SEC13 is a β-propeller protein of the COPII vesicle coat and the nuclear pore, and the target here was a sequence from Dikarya, possibly a single domain. Its site combined strands bearing aromatic and aliphatic side chains with neighboring loops. The binder, an 85-residue miniprotein, met it mainly through its first and third helices.

Target sequence: MDHKIFHAHGIGVNSVSWAPSSQPGSLVSANAGGKEGGVRRFVTGGSDNLLRVWGWDQASLSYKVEGAPLQGHGDWVRDVAWSPTVLQKSYISSASQDKTVRIWTSSAASSPGQWESKVLQFEREVWRVSWSLSGNVLAVSGGDNKVSLWKENLRGEWECVKEIEE

Starting binder: GFDDFDFDAFDVDEGSSEEEKENAAKKIIILLFRALEEDMSRKKRAKIVRKSMKARKKLKKAGLAEQILALIRQLAVMVAEEYGL

Computed backbone of the complex, before any changes:
Amino acid sequence: MDHKIFHAHGIGVNSVSWAPSSQPGSLVSANAGGKEGGVRRFVTGGSDNLLRVWGWDQASLSYKVEGAPLQGHGDWVRDVAWSPTVLQKSYISSASQDKTVRIWTSSAASSPGQWESKVLQFEREVWRVSWSLSGNVLAVSGGDNKVSLWKENLRGEWECVKEIEE
Amino acid sequence: GFDDFDFDAFDVDEGSSEEEKENAAKKIIILLFRALEEDMSRKKRAKIVRKSMKARKKLKKAGLAEQILALIRQLAVMVAEEYGL
Repeated sequence: MDHKIFHAHGIGVNSVSWAPSSQPGSLVSANAGGKEGGVRRFVTGGSDNLLRVWGWDQASLSYKVEGAPLQGHGDWVRDVAWSPTVLQKSYISSASQDKTVRIWTSSAASSPGQWESKVLQFEREVWRVSWSLSGNVLAVSGGDNKVSLWKENLRGEWECVKEIEE
Repeated sequence: GFDDFDFDAFDVDEGSSEEEKENAAKKIIILLFRALEEDMSRKKRAKIVRKSMKARKKLKKAGLAEQILALIRQLAVMVAEEYGL
């Protein structure tokens, strides 16, 4: 009998990305990253088609999974990227073998650990996602050897604004 | 078994850029997750744990964020405990 109780993704983690550090003025204290030790979060994506969000637990001095896995991809998650944007929403992007990118959002007004996603469809499997330094542009690359650049419009929809040959 | 993990991540030093140090930490964390979850020999798991803890010491001297260093240690300890290393 060989029972493994804990697995992040079961058959492999393919990518990890850190959330931005605590934002200025997001809380009332001078230690906007929390009292002592601060809180840091990261996201993992794996070959079980899932993303998982992890947070630092000060009581145990260790990382714990926050909430349920982020479900939606139909094949391996190859890459994940947490946006450096520190406004009212947190953004995570994920690239998948299922030929999609998902852009996951969570707002301060929503219940903790709740994420919703918008889907960008591609003709080939997607390998990488990355955010610009400001977090306002998402770069996507995949099996067609092109990089596409995406921006969110005022209605919250994502539009490809440029393609670059690699 | 799992034969294609990236040992280059363990070669980071204090002269590496901040981006190189963070990228190395990401790769080490991924390798530790795989050592926890995937089939591999006990010898390979032990090597990953040992090299990860050695790299953690170098990254600590290089000023990498303490919570990233804590994640490396947490995962290494979990692998060692799960597999009796």

Every structure and outcome described here was a computed prediction of the interface, not a laboratory measurement. Each mutant was compared with the baseline, the best design up to that point.

The first substitution was binder phenylalanine 33 to asparagine, in helix 1, where the ring had rested against target Ala8, Val13, Thr44 and Trp54. The mutant ranked far lower, and no reliable bound arrangement emerged. A small polar amide probably could not replace the ring in this largely nonpolar pocket.

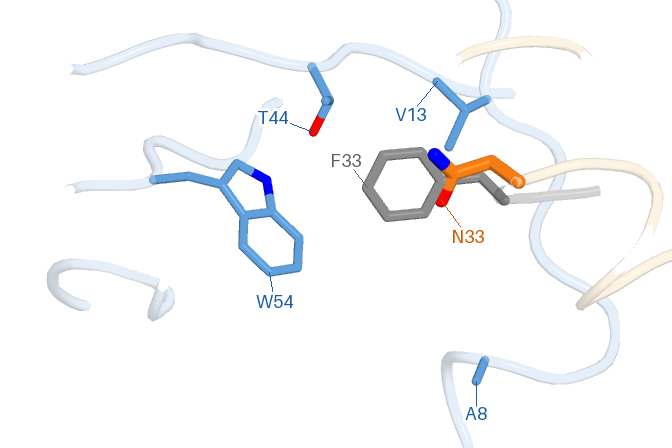
Phenylalanine 33 to asparagine beside target Ala8, Val13, Thr44 and Trp54, with the old side chain gray, the new one orange and target residues blue. In every panel, a dashed line is a polar contact in that particular model; the text goes by what most predictions agree on, which may be fewer bonds.

In helix 3, binder Ala70 lay against target Trp56. Changing alanine 70 to tyrosine weakened predicted binding. The tyrosine still touched Trp56 and hydrogen-bonded to the backbone of target Leu61, while binder Glu22 gained a salt bridge to target Arg40. These gains did not explain the decline, though the larger ring may have fitted less comfortably.

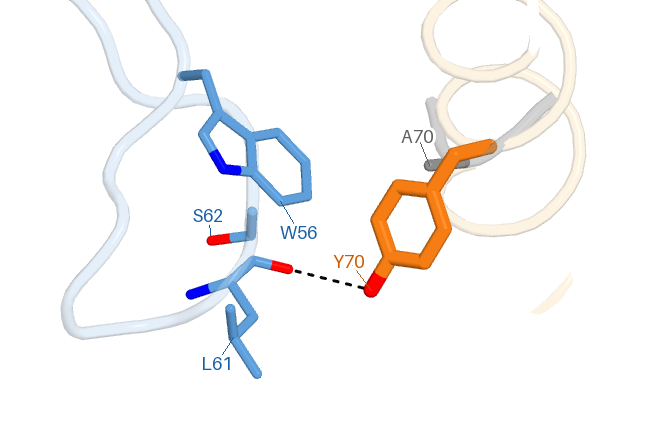
Alanine 70 to tyrosine, with target Trp56, Leu61 and Ser62.

Next came binder glutamate 37 to aspartate, in helix 1. The glutamate had lain along target Ala8, His9 and Gly10, hydrogen-bonding to the backbone of the first two. This mutant ranked higher and became the baseline. Aspartate kept those bonds and touched target His7 in place of Gly10. Binder Phe33 now reached target Phe42, and the Glu22–Arg40 salt bridge appeared. The shorter side chain may have let the helix settle closer.

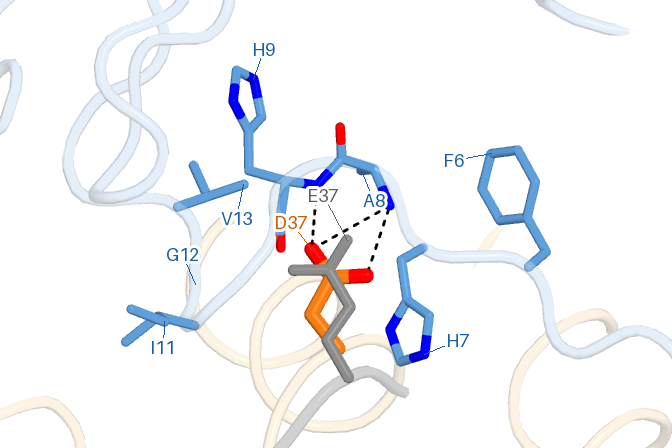
Glutamate 37 to aspartate, with target Phe6 through His9 and Ile11 through Val13.

Binder phenylalanine 33 to tryptophan enlarged the ring that sat among target Ala8, Val13, Phe42, Thr44 and Trp54. Predicted binding was much weaker. The indole retained those neighbors and added packing and a backbone hydrogen bond with target Phe6, but binder Asp37 lost its bond to Ala8. The extra bulk seemed to disturb the fit of the adjacent loop.

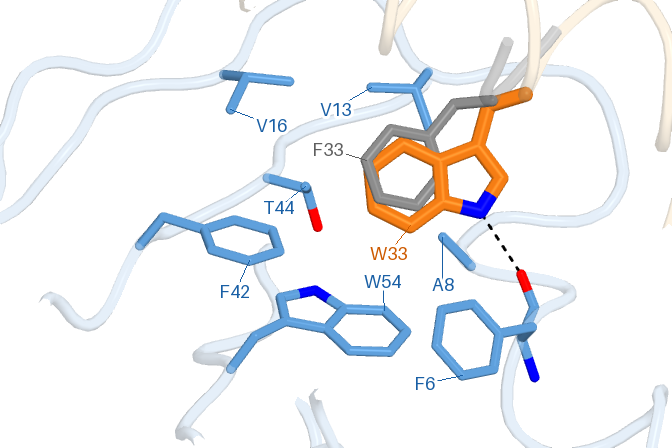
Phenylalanine 33 to tryptophan, with target Phe6, Ala8, Val13, Phe42, Thr44 and Trp54.

Near the end of helix 3, binder Glu82 only grazed target Lys4, Ile5 and Phe6. Replacing glutamate 82 with phenylalanine left the ranking essentially unchanged, and the baseline stood. The ring packed against those residues, and binder Leu36 and Tyr83 hydrogen-bonded to the Phe6 backbone, but the Glu22–Arg40 salt bridge disappeared. Extra contact at this edge apparently brought no net benefit.

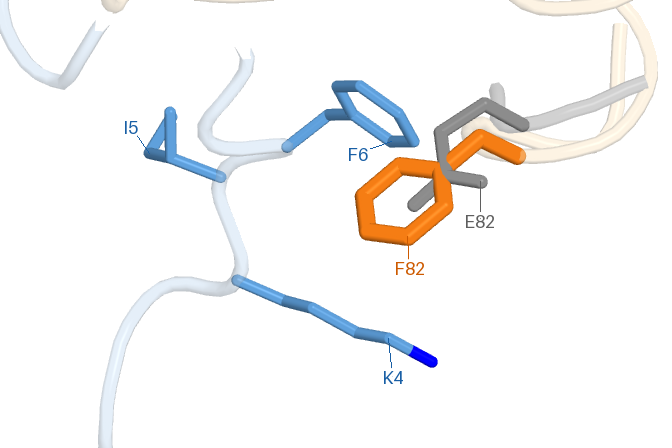
Glutamate 82 to phenylalanine, with target Lys4, Ile5 and Phe6.

The same lightly engaged binder residue was then changed from glutamate 82 to valine. Predicted binding was again about the same. Valine made no lasting contact with the target, and the salt bridge was again absent. With acidic, aromatic and small branched side chains faring alike, the position probably contributed little.

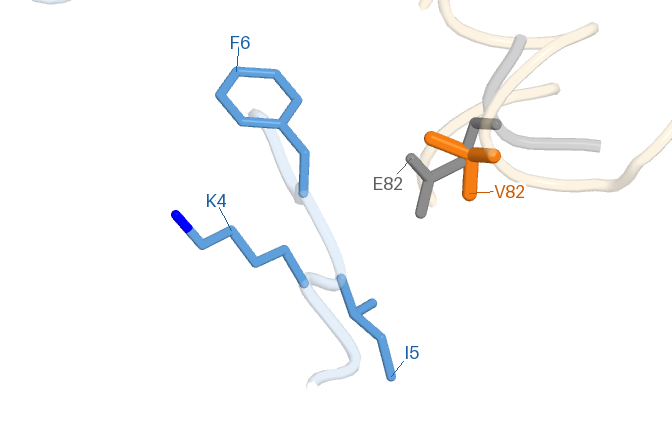
Glutamate 82 to valine, with target Lys4, Ile5 and Phe6.

Binder phenylalanine 33 to leucine placed an aliphatic group where the ring had spanned the pocket from target Val13 to Trp54. The mutant ranked lower. Leucine reached only Val13. Together with the asparagine and tryptophan mutants, this suggested that the pocket required both nonpolar character and the size and shape of a phenyl ring.

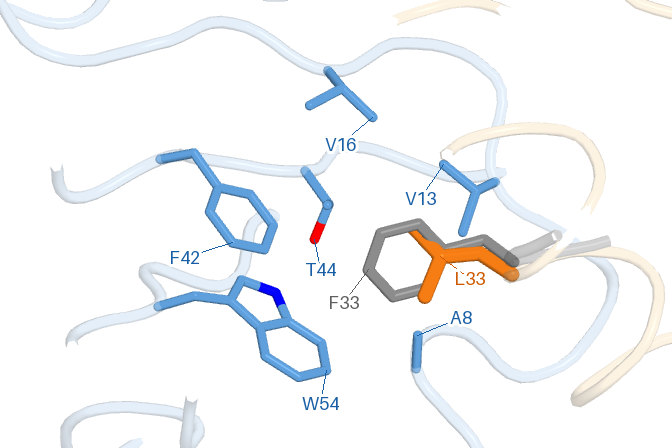
Phenylalanine 33 to leucine, with target Ala8, Val13, Phe42, Thr44 and Trp54.

Binder Leu71, in helix 3, nestled among target Trp18, Phe42 and Tyr63. With leucine 71 changed to tryptophan, predicted binding fell sharply. The indole kept Phe42 and Tyr63 and reached target Trp54 and Gly55, but lost Trp18, which binder Glu22 now touched. It was probably too large to sit in this aromatic cluster as leucine had.

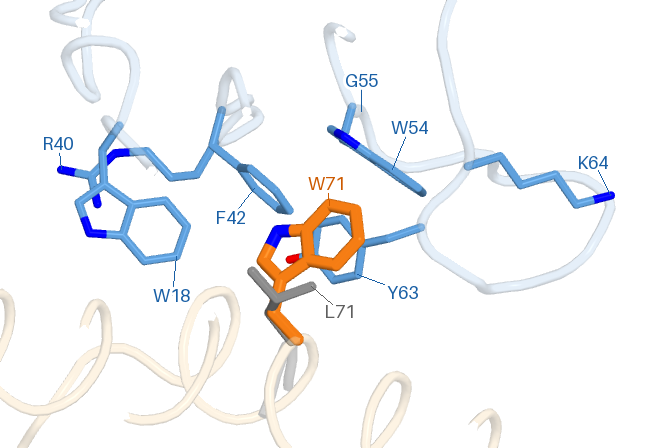
Leucine 71 to tryptophan, with target Trp18, Phe42, Trp54, Gly55 and Tyr63.

In the loop after helix 1, binder glutamate 38 to leucine altered a residue that brushed target Ile11 and Gly12. The mutant ranked far below the baseline and could not be placed on the target with confidence. The glutamate's faint contacts did not account for so large a loss, although leucine's branched shape may have suited the spot poorly.

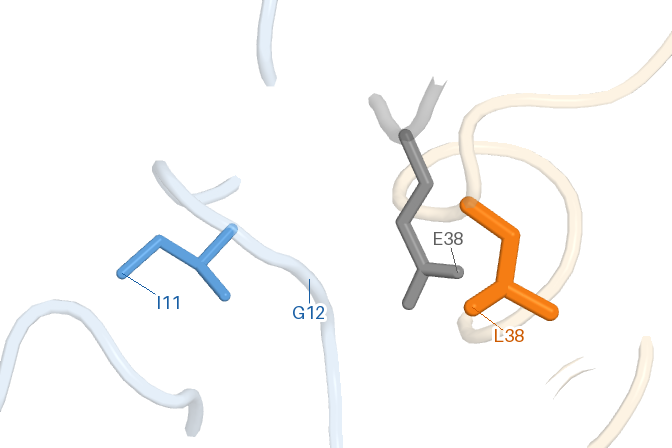
Glutamate 38 to leucine, laid onto the earlier design's pose, with target Ile11 and Gly12.

Binder isoleucine 29 to valine trimmed a helix 1 side chain that had leaned on target Trp18. Predicted binding was stronger, and the substitution joined Asp37 in the baseline. Valine packed against target Val16 instead. The smaller group may have fitted more easily against the strand while remaining nonpolar.

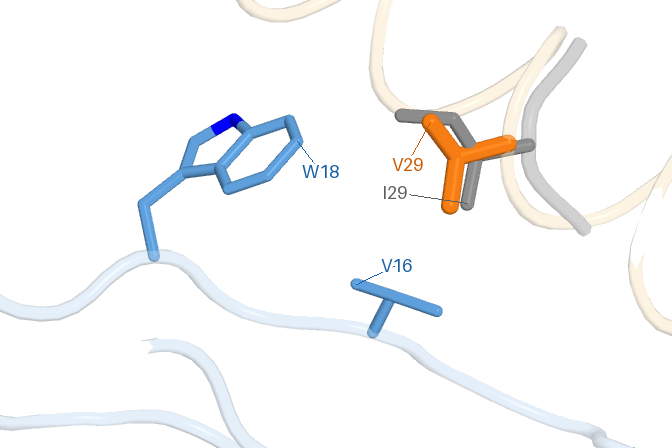
Isoleucine 29 to valine, with target Val16 and Trp18.

Binder Met78, in helix 3, rested on target Phe6. Changing methionine 78 to asparagine made little difference to the ranking and was not retained. Asparagine merely skimmed target Lys4, which suggested that the packing on Phe6 was dispensable.

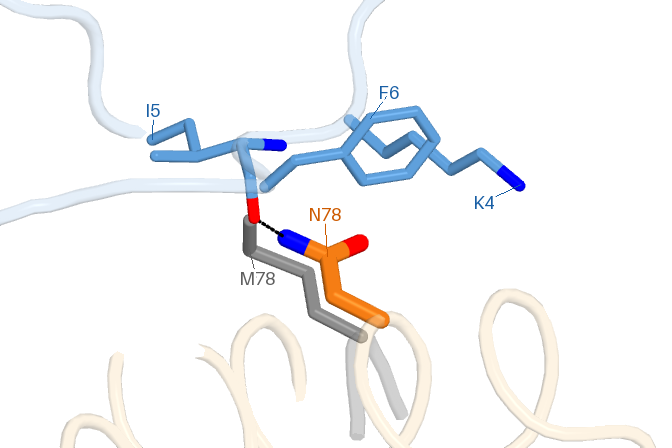
Methionine 78 to asparagine, with target Lys4, Ile5 and Phe6.

Binder glutamate 38 to methionine revisited the loop residue lying loosely beside target Ile11 and Gly12. This mutant ranked higher and became the baseline. Methionine packed on both residues. Binder Leu36 shifted from target Phe6 to His7, and Asp37 gained contact with Phe6 and a hydrogen bond to the His7 backbone, while binder Met78 and Glu82 released target Phe6 and Ile5, respectively. Given the leucine result, hydrophobicity alone seemed an unlikely cause. A flexible, unbranched chain may have mattered, although leucine was tested before Val29 was introduced.

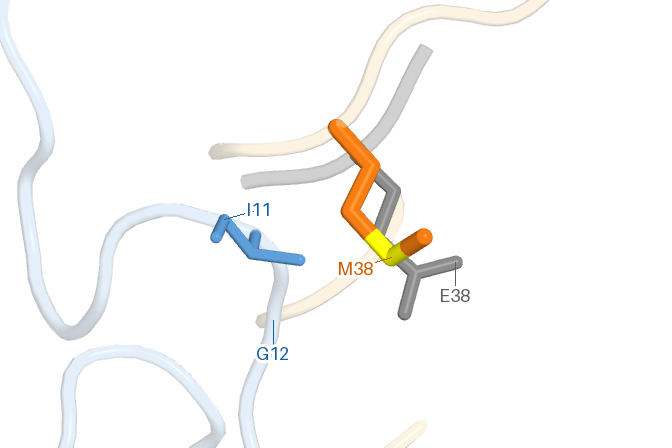
Glutamate 38 to methionine, with target Ile11 and Gly12.

In helix 1, binder lysine 26 to glutamine replaced a long side chain that lay on target Trp18. Predicted binding weakened. Glutamine instead touched target Val16 and hydrogen-bonded to its backbone, while binder Leu36 and Asp37 gave up their newly acquired contacts with target His7 and Phe6. Lysine's hydrocarbon stem and positive charge both suit an indole ring, and the new bond apparently did not compensate.

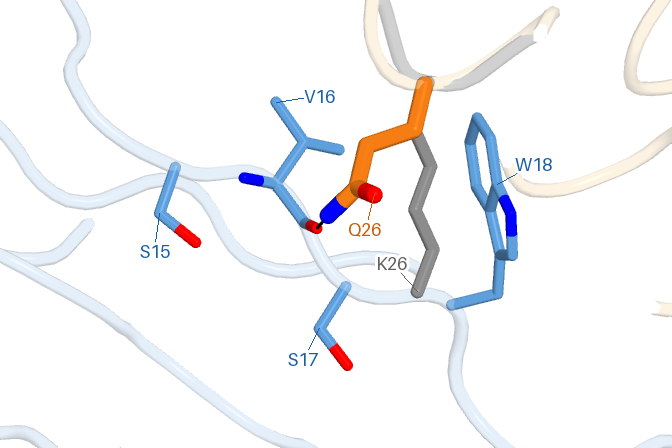
Lysine 26 to glutamine, with target Ser15, Val16, Ser17 and Trp18.

Binder Asp39, in the loop, made only glancing contact with target Lys4. On changing aspartate 39 to glutamate, the ranking dropped steeply. Glutamate found no stable partner on the target. Binder Lys26 gained target Val16, but Glu22 lost Trp18, Leu36 lost His7 and Asp37 lost Phe6. Since the charge was conserved, the effect was probably one of geometry.

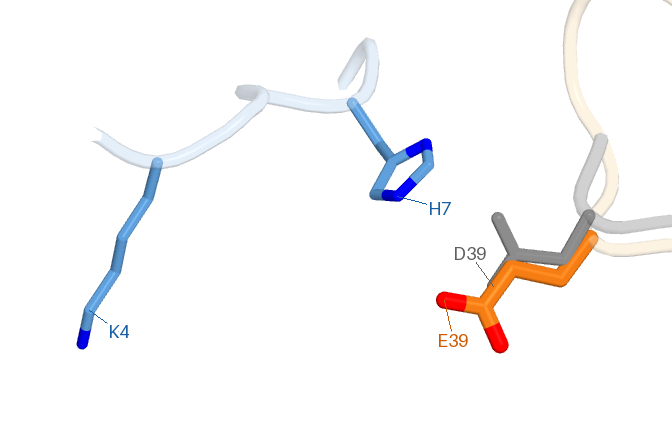
Aspartate 39 to glutamate, with target Lys4 and His7.

Binder aspartate 39 to serine removed the charge from this same neighbor of target Lys4. The mutant ranked lower. Serine also lacked a persistent contact. Binder Asp37 gained packing on target His9 but lost its bond to His7, Leu36 left His7, and Gln67 lost its bond to target Tyr63. Both replacements suggested that aspartate acted indirectly, perhaps by shaping the binder's loop.

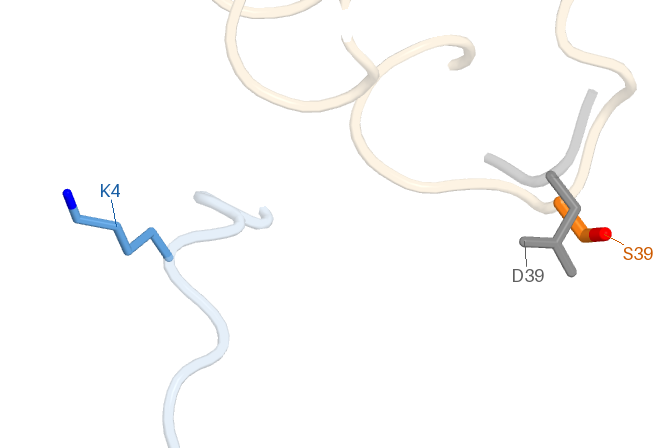
Aspartate 39 to serine, with target Lys4.

The best design overall combined glutamate 37 to aspartate, isoleucine 29 to valine and glutamate 38 to methionine. It ranked far above the starting binder, and its interface was predicted with confidence.

Final binder: GFDDFDFDAFDVDEGSSEEEKENAAKKIVILLFRALDMDMSRKKRAKIVRKSMKARKKLKKAGLAEQILALIRQLAVMVAEEYGL

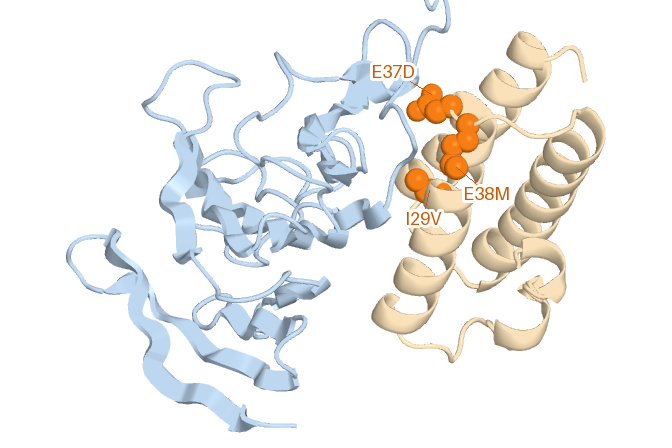
The final complex, with the target pale blue, the binder pale orange and the side chains that differ from the start as orange spheres.

The predictions favored a closely fitted nonpolar center, with binder Phe33 in the pocket around target Val13, Phe42 and Trp54, and Leu71 among target Trp18, Phe42 and Tyr63. Beside these, they preferred small binder residues, Val29 against target Val16 and Ala70 against Trp56, and a long Lys26 over Trp18. Along the target's loop, they favored a short acidic Asp37 bonding to the backbone from His7 to His9, a flexible Met38 on Ile11 and Gly12, and retention of binder Asp39. Binder positions 78 and 82 tolerated the substitutions tried. The changes to avoid were large aromatics at 70 or 71, a bulkier, smaller or polar replacement at 33, and leucine at 38. Added contacts alone did not ensure stronger predicted binding.